The target was a thioredoxin family protein from Thermodesulfobacteriota.

Target sequence: MDAATSRTIRIGNMNIGLIGLDIAINTAVAQQLTEAEAMDFLYREVKKRNYIPAAMEEQYKIALFKEYARHLRGENSGINGLVIRIFGPGCVSCNGLQKLVIEVLAKMDIAADIEQIHDPDEIGRAGILQTPALMINNELKSCGLLPTRAEIEQWIRELRD

Starting minibinder sequence: SEEEEEEEEERERELREFLEHLRDAYREAREEVREDPELRKSNREPYYLSAFIGDDVLVFWLYVRDGEVVLEGDEENVREVESQ

Backbone model:
Amino acid sequence: MDAATSRTIRIGNMNIGLIGLDIAINTAVAQQLTEAEAMDFLYREVKKRNYIPAAMEEQYKIALFKEYARHLRGENSGINGLVIRIFGPGCVSCNGLQKLVIEVLAKMDIAADIEQIHDPDEIGRAGILQTPALMINNELKSCGLLPTRAEIEQWIRELRD
Amino acid sequence: SEEEEEEEEERERELREFLEHLRDAYREAREEVREDPELRKSNREPYYLSAFIGDDVLVFWLYVRDGEVVLEGDEENVREVESQ
Repeated sequence: MDAATSRTIRIGNMNIGLIGLDIAINTAVAQQLTEAEAMDFLYREVKKRNYIPAAMEEQYKIALFKEYARHLRGENSGINGLVIRIFGPGCVSCNGLQKLVIEVLAKMDIAADIEQIHDPDEIGRAGILQTPALMINNELKSCGLLPTRAEIEQWIRELRD
Repeated sequence: SEEEEEEEEERERELREFLEHLRDAYREAREEVREDPELRKSNREPYYLSAFIGDDVLVFWLYVRDGEVVLEGDEENVREVESQ
């Protein structure tokens, strides 16, 4: 089980995938937060885009802090970093594209951080005229049309070469 | 082989636990919407839910549209979760 593909945390017997965790960890490090501050910050940031049942708040906080601590000790990978951004209003097509990217990364055993960008001003500043759009490491790969699995695999493979 | 049997048993336990987790999340969200008038009137952006089980990844989204909780993802698992 490769924990680095889309950043997972262990909750009971589950390997739960989270989006936005790498970005949150990097922000906490850059702000030099104390351990207590980082724990609360990570939970708040992750909860913005990931559903966390209220009953599991403490389990999630503990697991998130473990990942943060591993980062501080230099034990995790992934920040050298493949970043995949999906631009759009959060529609079915945007979620479908994100699912496809996650499936491709898992098959290729490649770590990446995946982010959806919904803010119209941010989309406009990126020069994106049609959504959903897929950007890999600041290079726009598609817009307006959903790429195939094979296209996504090839674009990611090109970065590895 | 014994290794294949153990791996499949582990995958089944992980899947069962995740589906229960998903069911709990769906139920919780529906209760939350029922008890909060502002949520019943809103279209809440999707929340992400996923689990890595063996070599597979299961991906779901949970959101509010027109006052109803929507669970989006693999149809078979969504139907099972919604039927409980």

All structures and binding outcomes described here were predicted by computation, and none was measured.

## Trial 1: Positions 48 and 61

The first trial changed binder Tyr48 to Arg and Trp61 to Phe. Tyr48, in the first strand, had packed against target Gly17, Leu18, Ile19, Asn50 and Ile102, its backbone hydrogen-bonding with target Arg49 and Tyr51. Trp61, in the second strand, had touched target Asn95, Gln98 and Lys99.

The substitutions yielded a binder predicted to grip the target far less firmly than the starting design, which remained the working design. No reliable complex emerged. Placing a charge beside the hydrophobic Leu18 and Ile19 may have been costly, as may losing the tryptophan's hydrogen bond to Asn95.

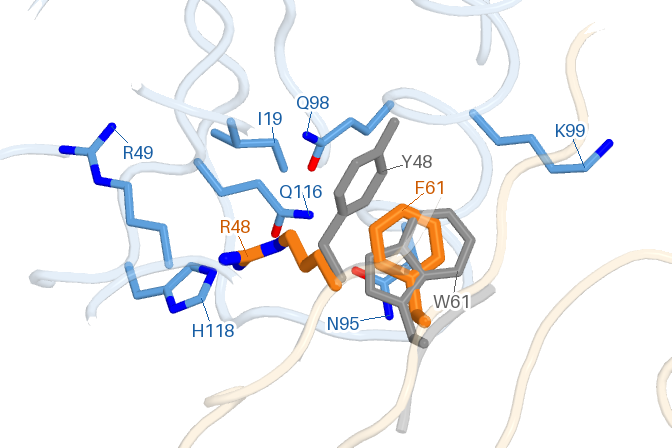
Tyr48 to Arg and Trp61 to Phe near target Ile19, Arg49, Asn95 and Lys99, with old side chains gray, new ones orange and target residues blue. These views use one predicted model apiece and draw its polar contacts as dashes; the discussion ignores those that don't recur across predictions.

## Trial 2: Positions 47 and 51

In the binder's first strand, Tyr47 was changed to Gln and Ala51 to Leu. Tyr47 had lain along target Lys48 through Tyr51, while Ala51 had only grazed target Asn15 through Gly17.

Predicted binding went down sharply, and the pair was discarded. Gln47 hydrogen-bonded to the backbone of target Lys48 but no longer packed against Arg49. Leu51 reached target Met14, and binder Glu28 lost touch with target Pro53. The larger leucine may have shifted the fit, although the contacts did not explain so large a loss.

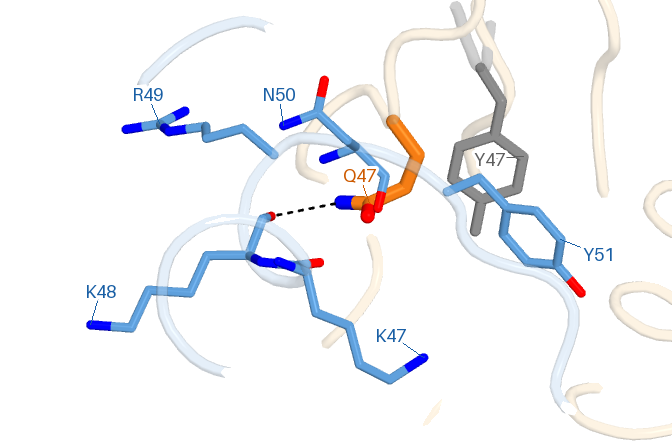
Tyr47 to Gln beside target Lys47 through Tyr51.

## Trial 3: Positions 14 and 45

Binder Glu14 was changed to Asp and Glu45 to Gln. Glu14, in the first helix, had brushed target Arg10 and Asn13. Glu45, in a loop, had formed a salt bridge with target Arg49 and a hydrogen bond with His118.

The variant was predicted to bind much worse and was set aside. Asp14 only skimmed Asn13. Gln45 still rested on His118 but kept neither polar interaction, and binder Val57 lost contact with target Ile102. Removing the charge that paired with Arg49 was a plausible cause.

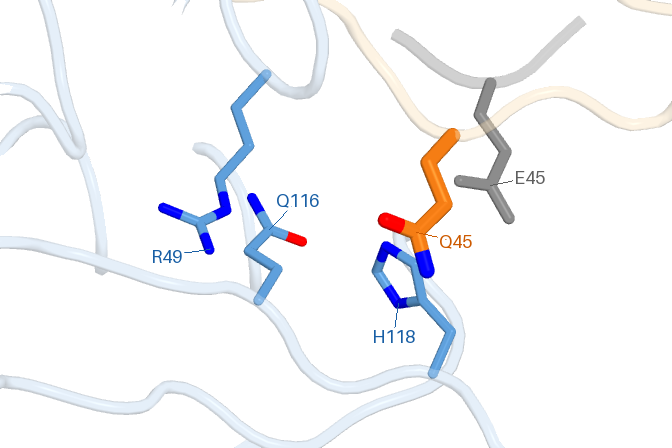
Glu45 to Gln near target Arg49, Gln116 and His118.

## Trial 4: Positions 14, 17 and 52

Binder Glu14 was changed to Asn, Glu17 to Arg and Phe52 to Tyr. Glu14 had been peripheral, but Glu17 had hydrogen-bonded to target Asn13 and packed against Met14. Phe52 had contacted target Ser6, Thr8 and Gly17 while pairing its backbone with Asn15.

The computed verdict was strongly unfavorable, and the working design stood. The variant had no dependable docked arrangement. Arginine may have been a poor partner for Asn13, or the tyrosine hydroxyl may have lacked room.

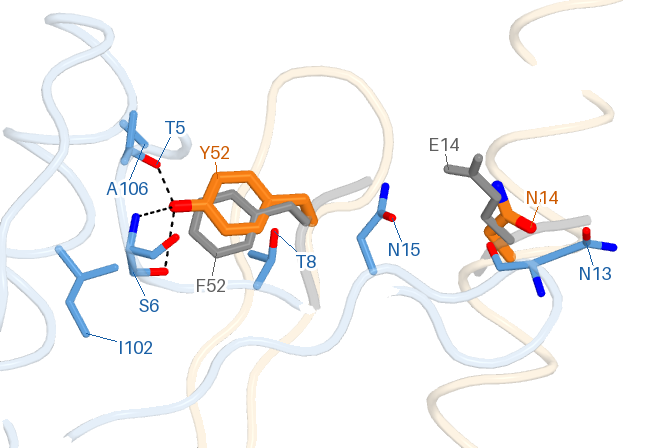
Phe52 to Tyr and Glu14 to Asn near target Ser6, Thr8, Asn13 and Asn15.

## Trial 5: Positions 18, 50 and 54

Binder Phe18 was changed to Ser, Ser50 to His and Gly54 to Asn. Phe18 had packed against target Met14 and Ile16, and Ser50 had hydrogen-bonded to the backbone of target Gly17. Gly54, in a loop, had made no lasting contact.

With these substitutions included, the binder was expected to fall far short of the working design, so none was kept. Its position on the target was uncertain. Serine could hardly cover Met14 and Ile16 as an aromatic ring had, which offered one likely explanation.

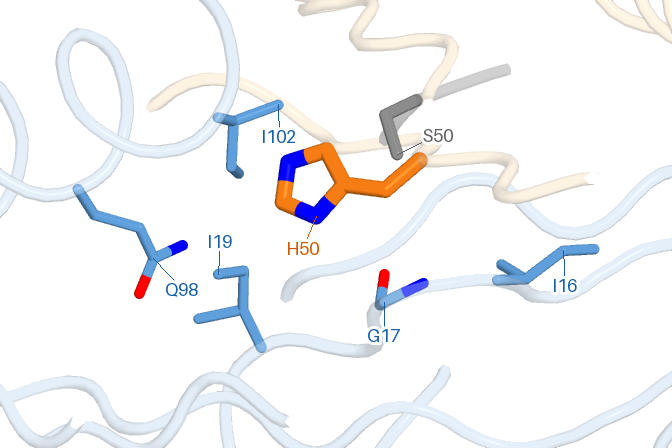
Ser50 to His near target Ile16, Gly17 and Ile19.

## Trial 6: Positions 17, 21 and 45

Binder Glu17 was changed to Gly, His21 to Asp and Glu45 to Asp. The glutamates had engaged target Asn13 and Arg49, respectively. His21, in the first helix, had packed against target Met14, Pro53 and Met56 and hydrogen-bonded to Tyr60.

The variant behaved in the model as a severely compromised binder and was dropped. No trustworthy complex was found. Aspartate presumably suited the nonpolar methionines and proline poorly, and glycine tends to destabilize helices.

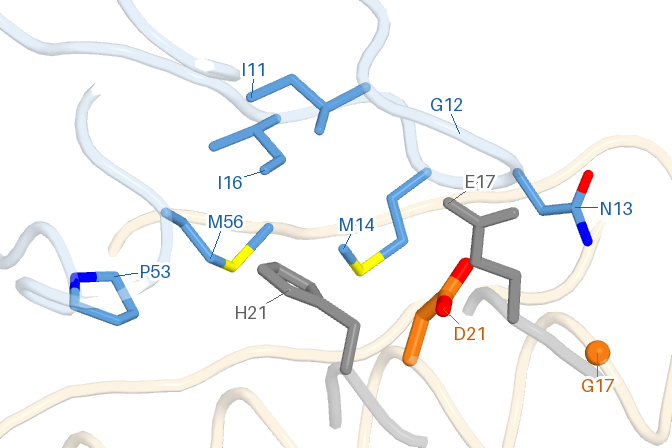
His21 to Asp and Glu17 to Gly near target Asn13, Met14, Pro53 and Met56.

## Trial 7: Positions 21 and 47

Binder His21 was changed to Leu and Tyr47 to Lys. His21 had sat against target Met14, Pro53 and Met56, bonding to Tyr60, while Tyr47 had lain along target Lys48 through Tyr51.

The pair yielded a binder predicted to grip more firmly, and it became the working design. Leu21 kept the packing but gave up the hydrogen bond. Lys47 packed against target Arg49, Asn50 and Tyr51 and hydrogen-bonded to the backbone of the target's own Lys47. Leucine probably matched its nonpolar surroundings better than histidine, though either substitution could have supplied the gain.

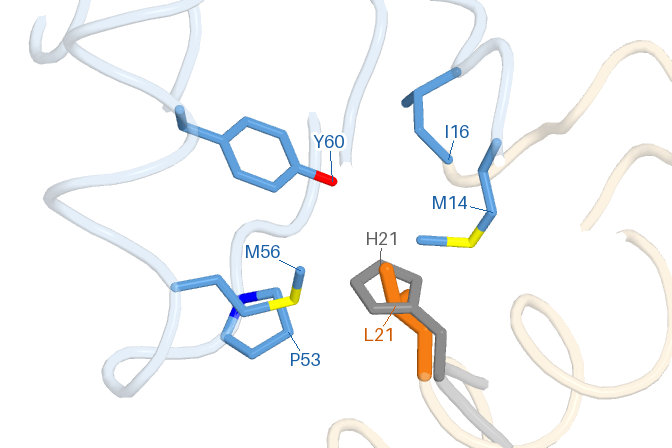
His21 to Leu among target Met14, Ile16, Pro53, Met56 and Tyr60.

## Trial 8: Positions 47 and 49

Binder Lys47 was returned to Tyr, and Leu49 was changed to Phe. Lys47 had bonded to the backbone of target Lys47, and both binder residues had touched target Tyr51.

Computed binding fell steeply, so Lys47 and Leu49 were retained. Both aromatic replacements packed against Tyr51, as binder Glu28 now did, but the hydrogen bond from position 47 vanished. Binder Leu21, Glu28 and Tyr48 also lost interactions with target Met56, Ala54 and Asn50, respectively. Extra bulk around Tyr51 may have displaced the neighboring helix.

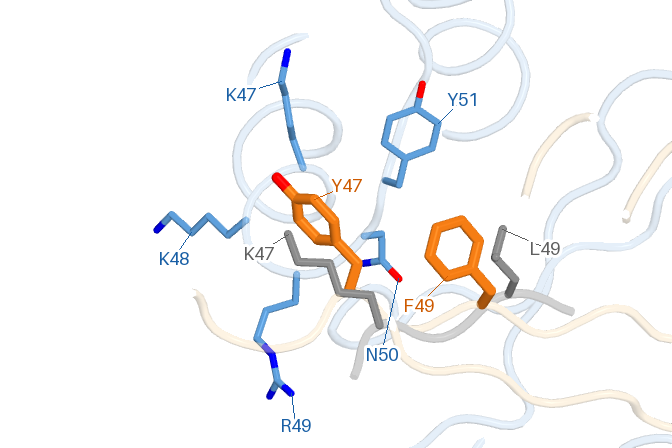
Lys47 to Tyr and Leu49 to Phe beside target Lys47 through Tyr51.

## Trial 9: Positions 18 and 52

Binder Phe18 was changed to Asp and Phe52 to Tyr. Phe18 had covered target Met14 and Ile16, while Phe52 had touched target Thr8 and Gly17 and paired with the backbone of Asn15.

This variant was predicted to bind far worse and was not carried forward. It could not be placed reliably on the target. As in trial 5, a polar residue at position 18 probably sacrificed hydrophobic packing. However, Tyr52 had also accompanied the loss in trial 4, so both substitutions remained suspect.

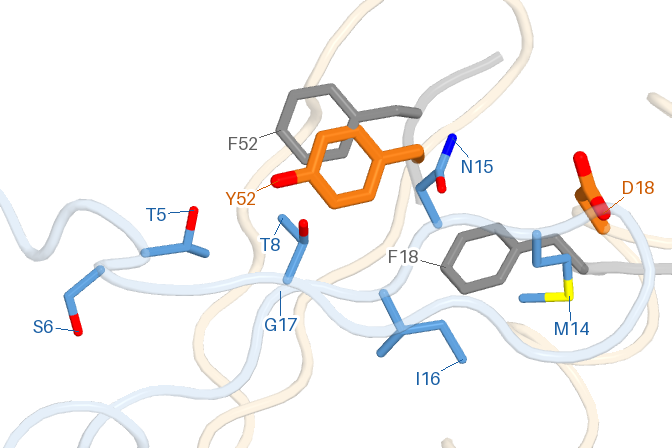
Phe52 to Tyr and Phe18 to Asp near target Thr8 and Met14 through Gly17.

## Trial 10: Positions 17, 25 and 72

Binder Glu17 was changed to Thr, Ala25 to Arg and Glu72 to Ser. Glu17 had engaged target Asn13 and Met14, and Ala25 had packed against target Tyr51. Glu72, in the third strand, had only brushed target Val92 and Asn95.

The predicted verdict was heavily unfavorable, leaving the working design unchanged. No convincing complex was obtained. A long arginine may not have fitted where alanine met Tyr51, and the branched threonine may have strained the helix.

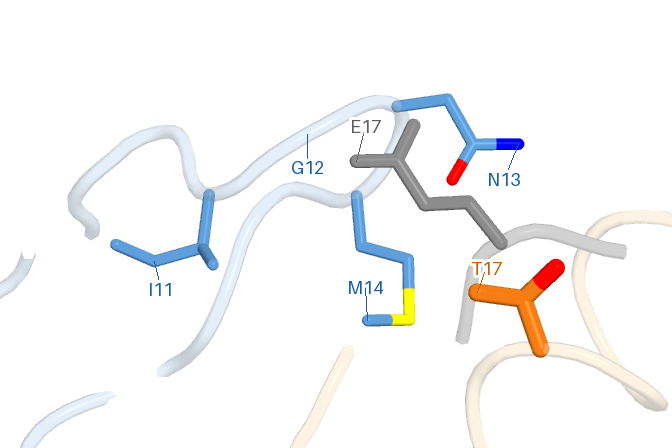
Glu17 to Thr beside target Ile11 through Met14.

## Trial 11: Positions 48 and 56

Binder Tyr48 was changed to Met and Asp56 to Arg. Tyr48 had packed against target Gly17 through Ile19, Asn50 and Ile102, with backbone bonds to Arg49 and Tyr51. Asp56, in the second strand, had made no persistent contact.

With both included, the binder was expected to outbind the working design, and it took that role. Met48 preserved the backbone bonds but confined its packing to Leu18 and Ile19. Binder Ser50 exchanged one hydrogen bond to Gly17 for packing. Flexible methionine may have fitted the hydrophobic patch more comfortably. Arg56 made no steady contact, although its charge could have contributed indirectly.

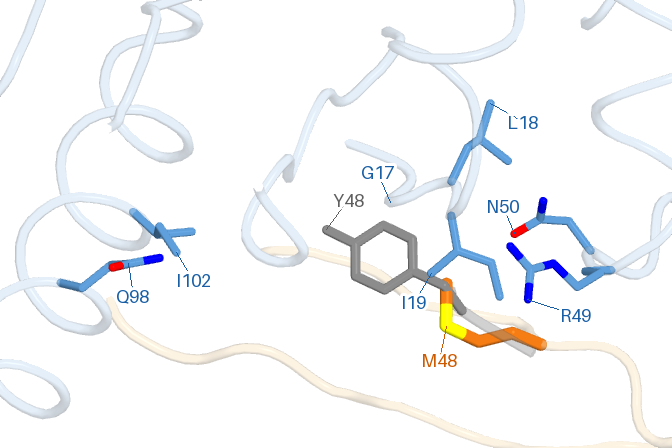
Tyr48 to Met near target Leu18, Ile19, Arg49 and Asn50.

## Trial 12: Positions 17, 24 and 50

Binder Glu17 was changed to Ser, Asp24 to Leu and Ser50 to Glu. Glu17 had bonded to target Asn13 and touched Met14, and Ser50 had paired with target Gly17. Asp24, in the first helix, had lacked a stable partner on the target.

The variant behaved as an improved binder in the prediction and became the working design. Ser17 kept a hydrogen bond to Asn13 and the contact with Met14. Leu24 packed against target Pro53, Ala55 and Met56, while Glu50 retained the backbone pairing and hydrogen-bonded to target Ser6. Binder Glu28 gained a bond to the backbone of Ala55. Wider hydrophobic coverage and the new polar contacts may both have helped.

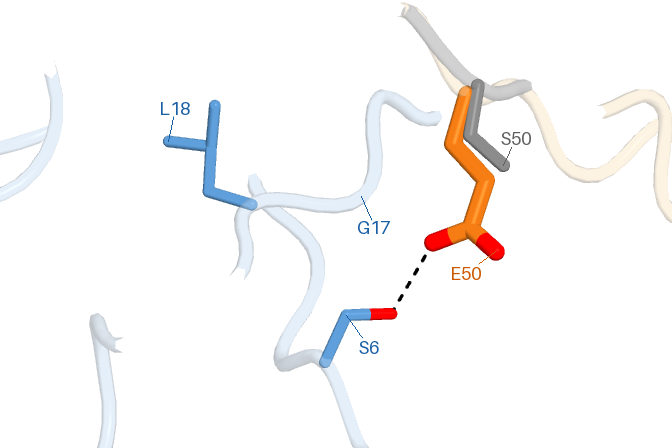
Ser50 to Glu near target Ser6, Gly17 and Leu18, with the old binder superimposed on the new pose.

## Trial 13: Positions 17, 21 and 48

Binder Ser17 was changed to Leu, Leu21 to His and Met48 to Ser. Ser17 had bonded to target Asn13, Leu21 had touched target Met14, Pro53 and Met56, and Met48 had covered target Leu18 and Ile19.

The substitutions yielded a binder predicted to grip less firmly, and they were rejected. Leu17 lost the Asn13 bond, and Ser48 kept its backbone pairing but no longer reached Leu18. His21 restored the hydrogen bond to target Tyr60, which apparently could not offset the other changes.

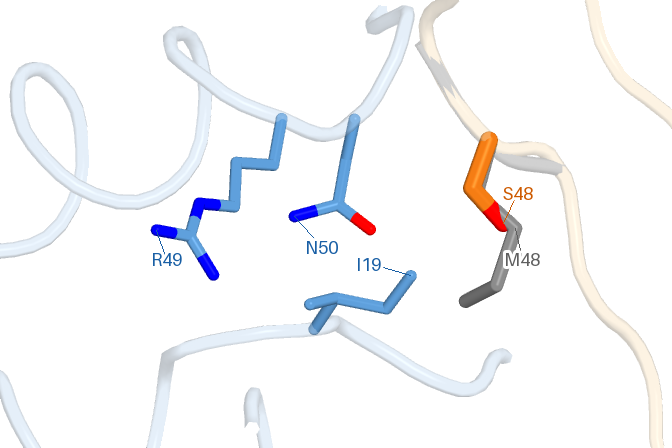
Met48 to Ser near target Ile19, Arg49 and Asn50, with the old binder superimposed on the new pose.

## Trial 14: Positions 28 and 63

Binder Glu28 was changed to Leu and Tyr63 to Phe. Glu28, in the first helix, had hydrogen-bonded to target Tyr51 and the backbone of Ala54 and Ala55, and had packed against Pro53. Tyr63, in the second strand, had made no regular contact.

Predicted binding dropped greatly, and neither substitution was adopted. No credible pose remained. Leucine may have covered polar target groups without satisfying them, or Phe63 may have disturbed the binder itself.

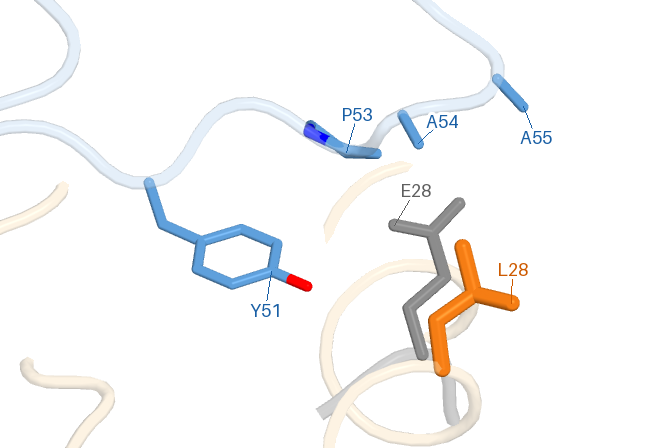
Glu28 to Leu near target Tyr51, Pro53, Ala54 and Ala55, with the variant superimposed on the earlier design's pose.

## Trial 15: Positions 28 and 47

Binder Glu28 was changed to Ser and Lys47 to His. Glu28 had bonded to target Tyr51, Ala54 and Ala55, while Lys47 had bonded to the backbone of target Lys47 and packed along Arg49 through Tyr51.

The variant was predicted to bind about as well, and the working design was kept. Ser28 only grazed Tyr51 and Pro53, but binder Glu32 took over hydrogen bonding to Tyr51. His47 bonded to the backbone of target Lys48 and packed along Lys48 through Tyr51. Binder Val59 gained contact with target Ala106, while Leu24 lost Ala55. Glu28 thus appeared replaceable, perhaps because its neighbor compensated.

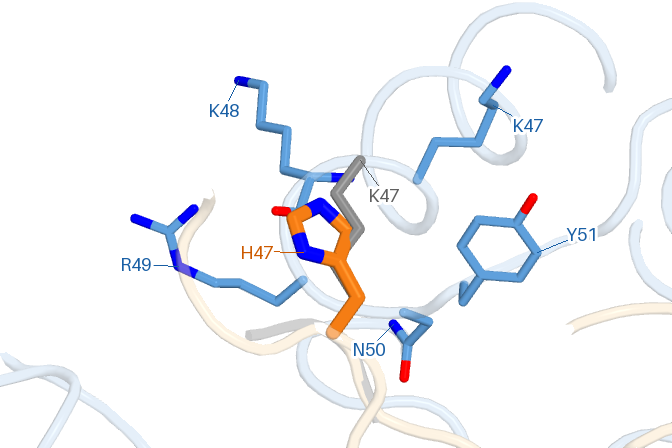
Lys47 to His beside target Lys47 through Tyr51, with the old binder superimposed on the new pose.

## The resulting design

The best design came from trial 12 and carried Ser17, Leu21, Leu24, Lys47, Met48, Glu50 and Arg56. It was predicted to bind far better than the starting design, with a confidently modelled interface.

Final sequence: SEEEEEEEEERERELRSFLELLRLAYREAREEVREDPELRKSNREPKMLEAFIGDRVLVFWLYVRDGEVVLEGDEENVREVESQ

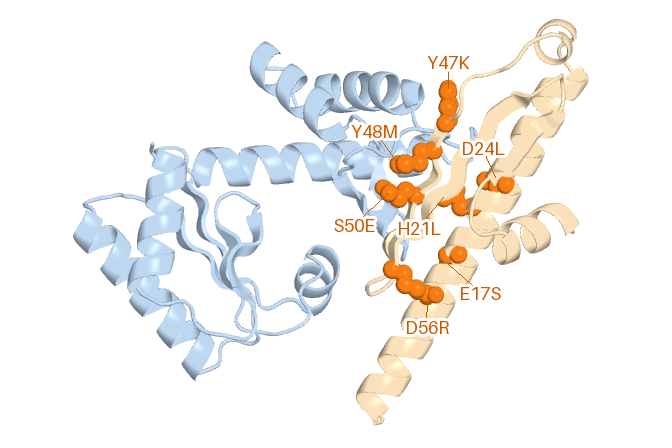
The final complex, with the target pale blue, the binder pale orange and side chains that differ from the start as orange spheres.

## What the target favored

The predictions favored a binder strand whose backbone, at positions 48, 50 and 52, paired with target Arg49, Tyr51, Gly17 and Asn15. Beside it, a helix presented hydrophobic Phe18, Leu21 and Leu24 to the surface formed by target Met14, Ile16, Pro53, Ala55 and Met56. Binder Met48 covered target Leu18 and Ile19, and Ala25, Ala29, Leu49 and Leu62 packed around target Tyr51.

Elsewhere, the favored side chains made hydrogen bonds: binder Ser17 to target Asn13, Glu50 to target Ser6, Lys or His at 47 to the target backbone, and Glu at 28 or 32 to target Tyr51.

The predictions disfavored variants with polar residues at binder position 18, Asp at 21, Arg or Ser at 48, added bulk at 25, 49 or 51, Tyr at 52, Leu at 28, or loss of Glu45. Because every trial combined substitutions, these preferences were inferences rather than isolated effects.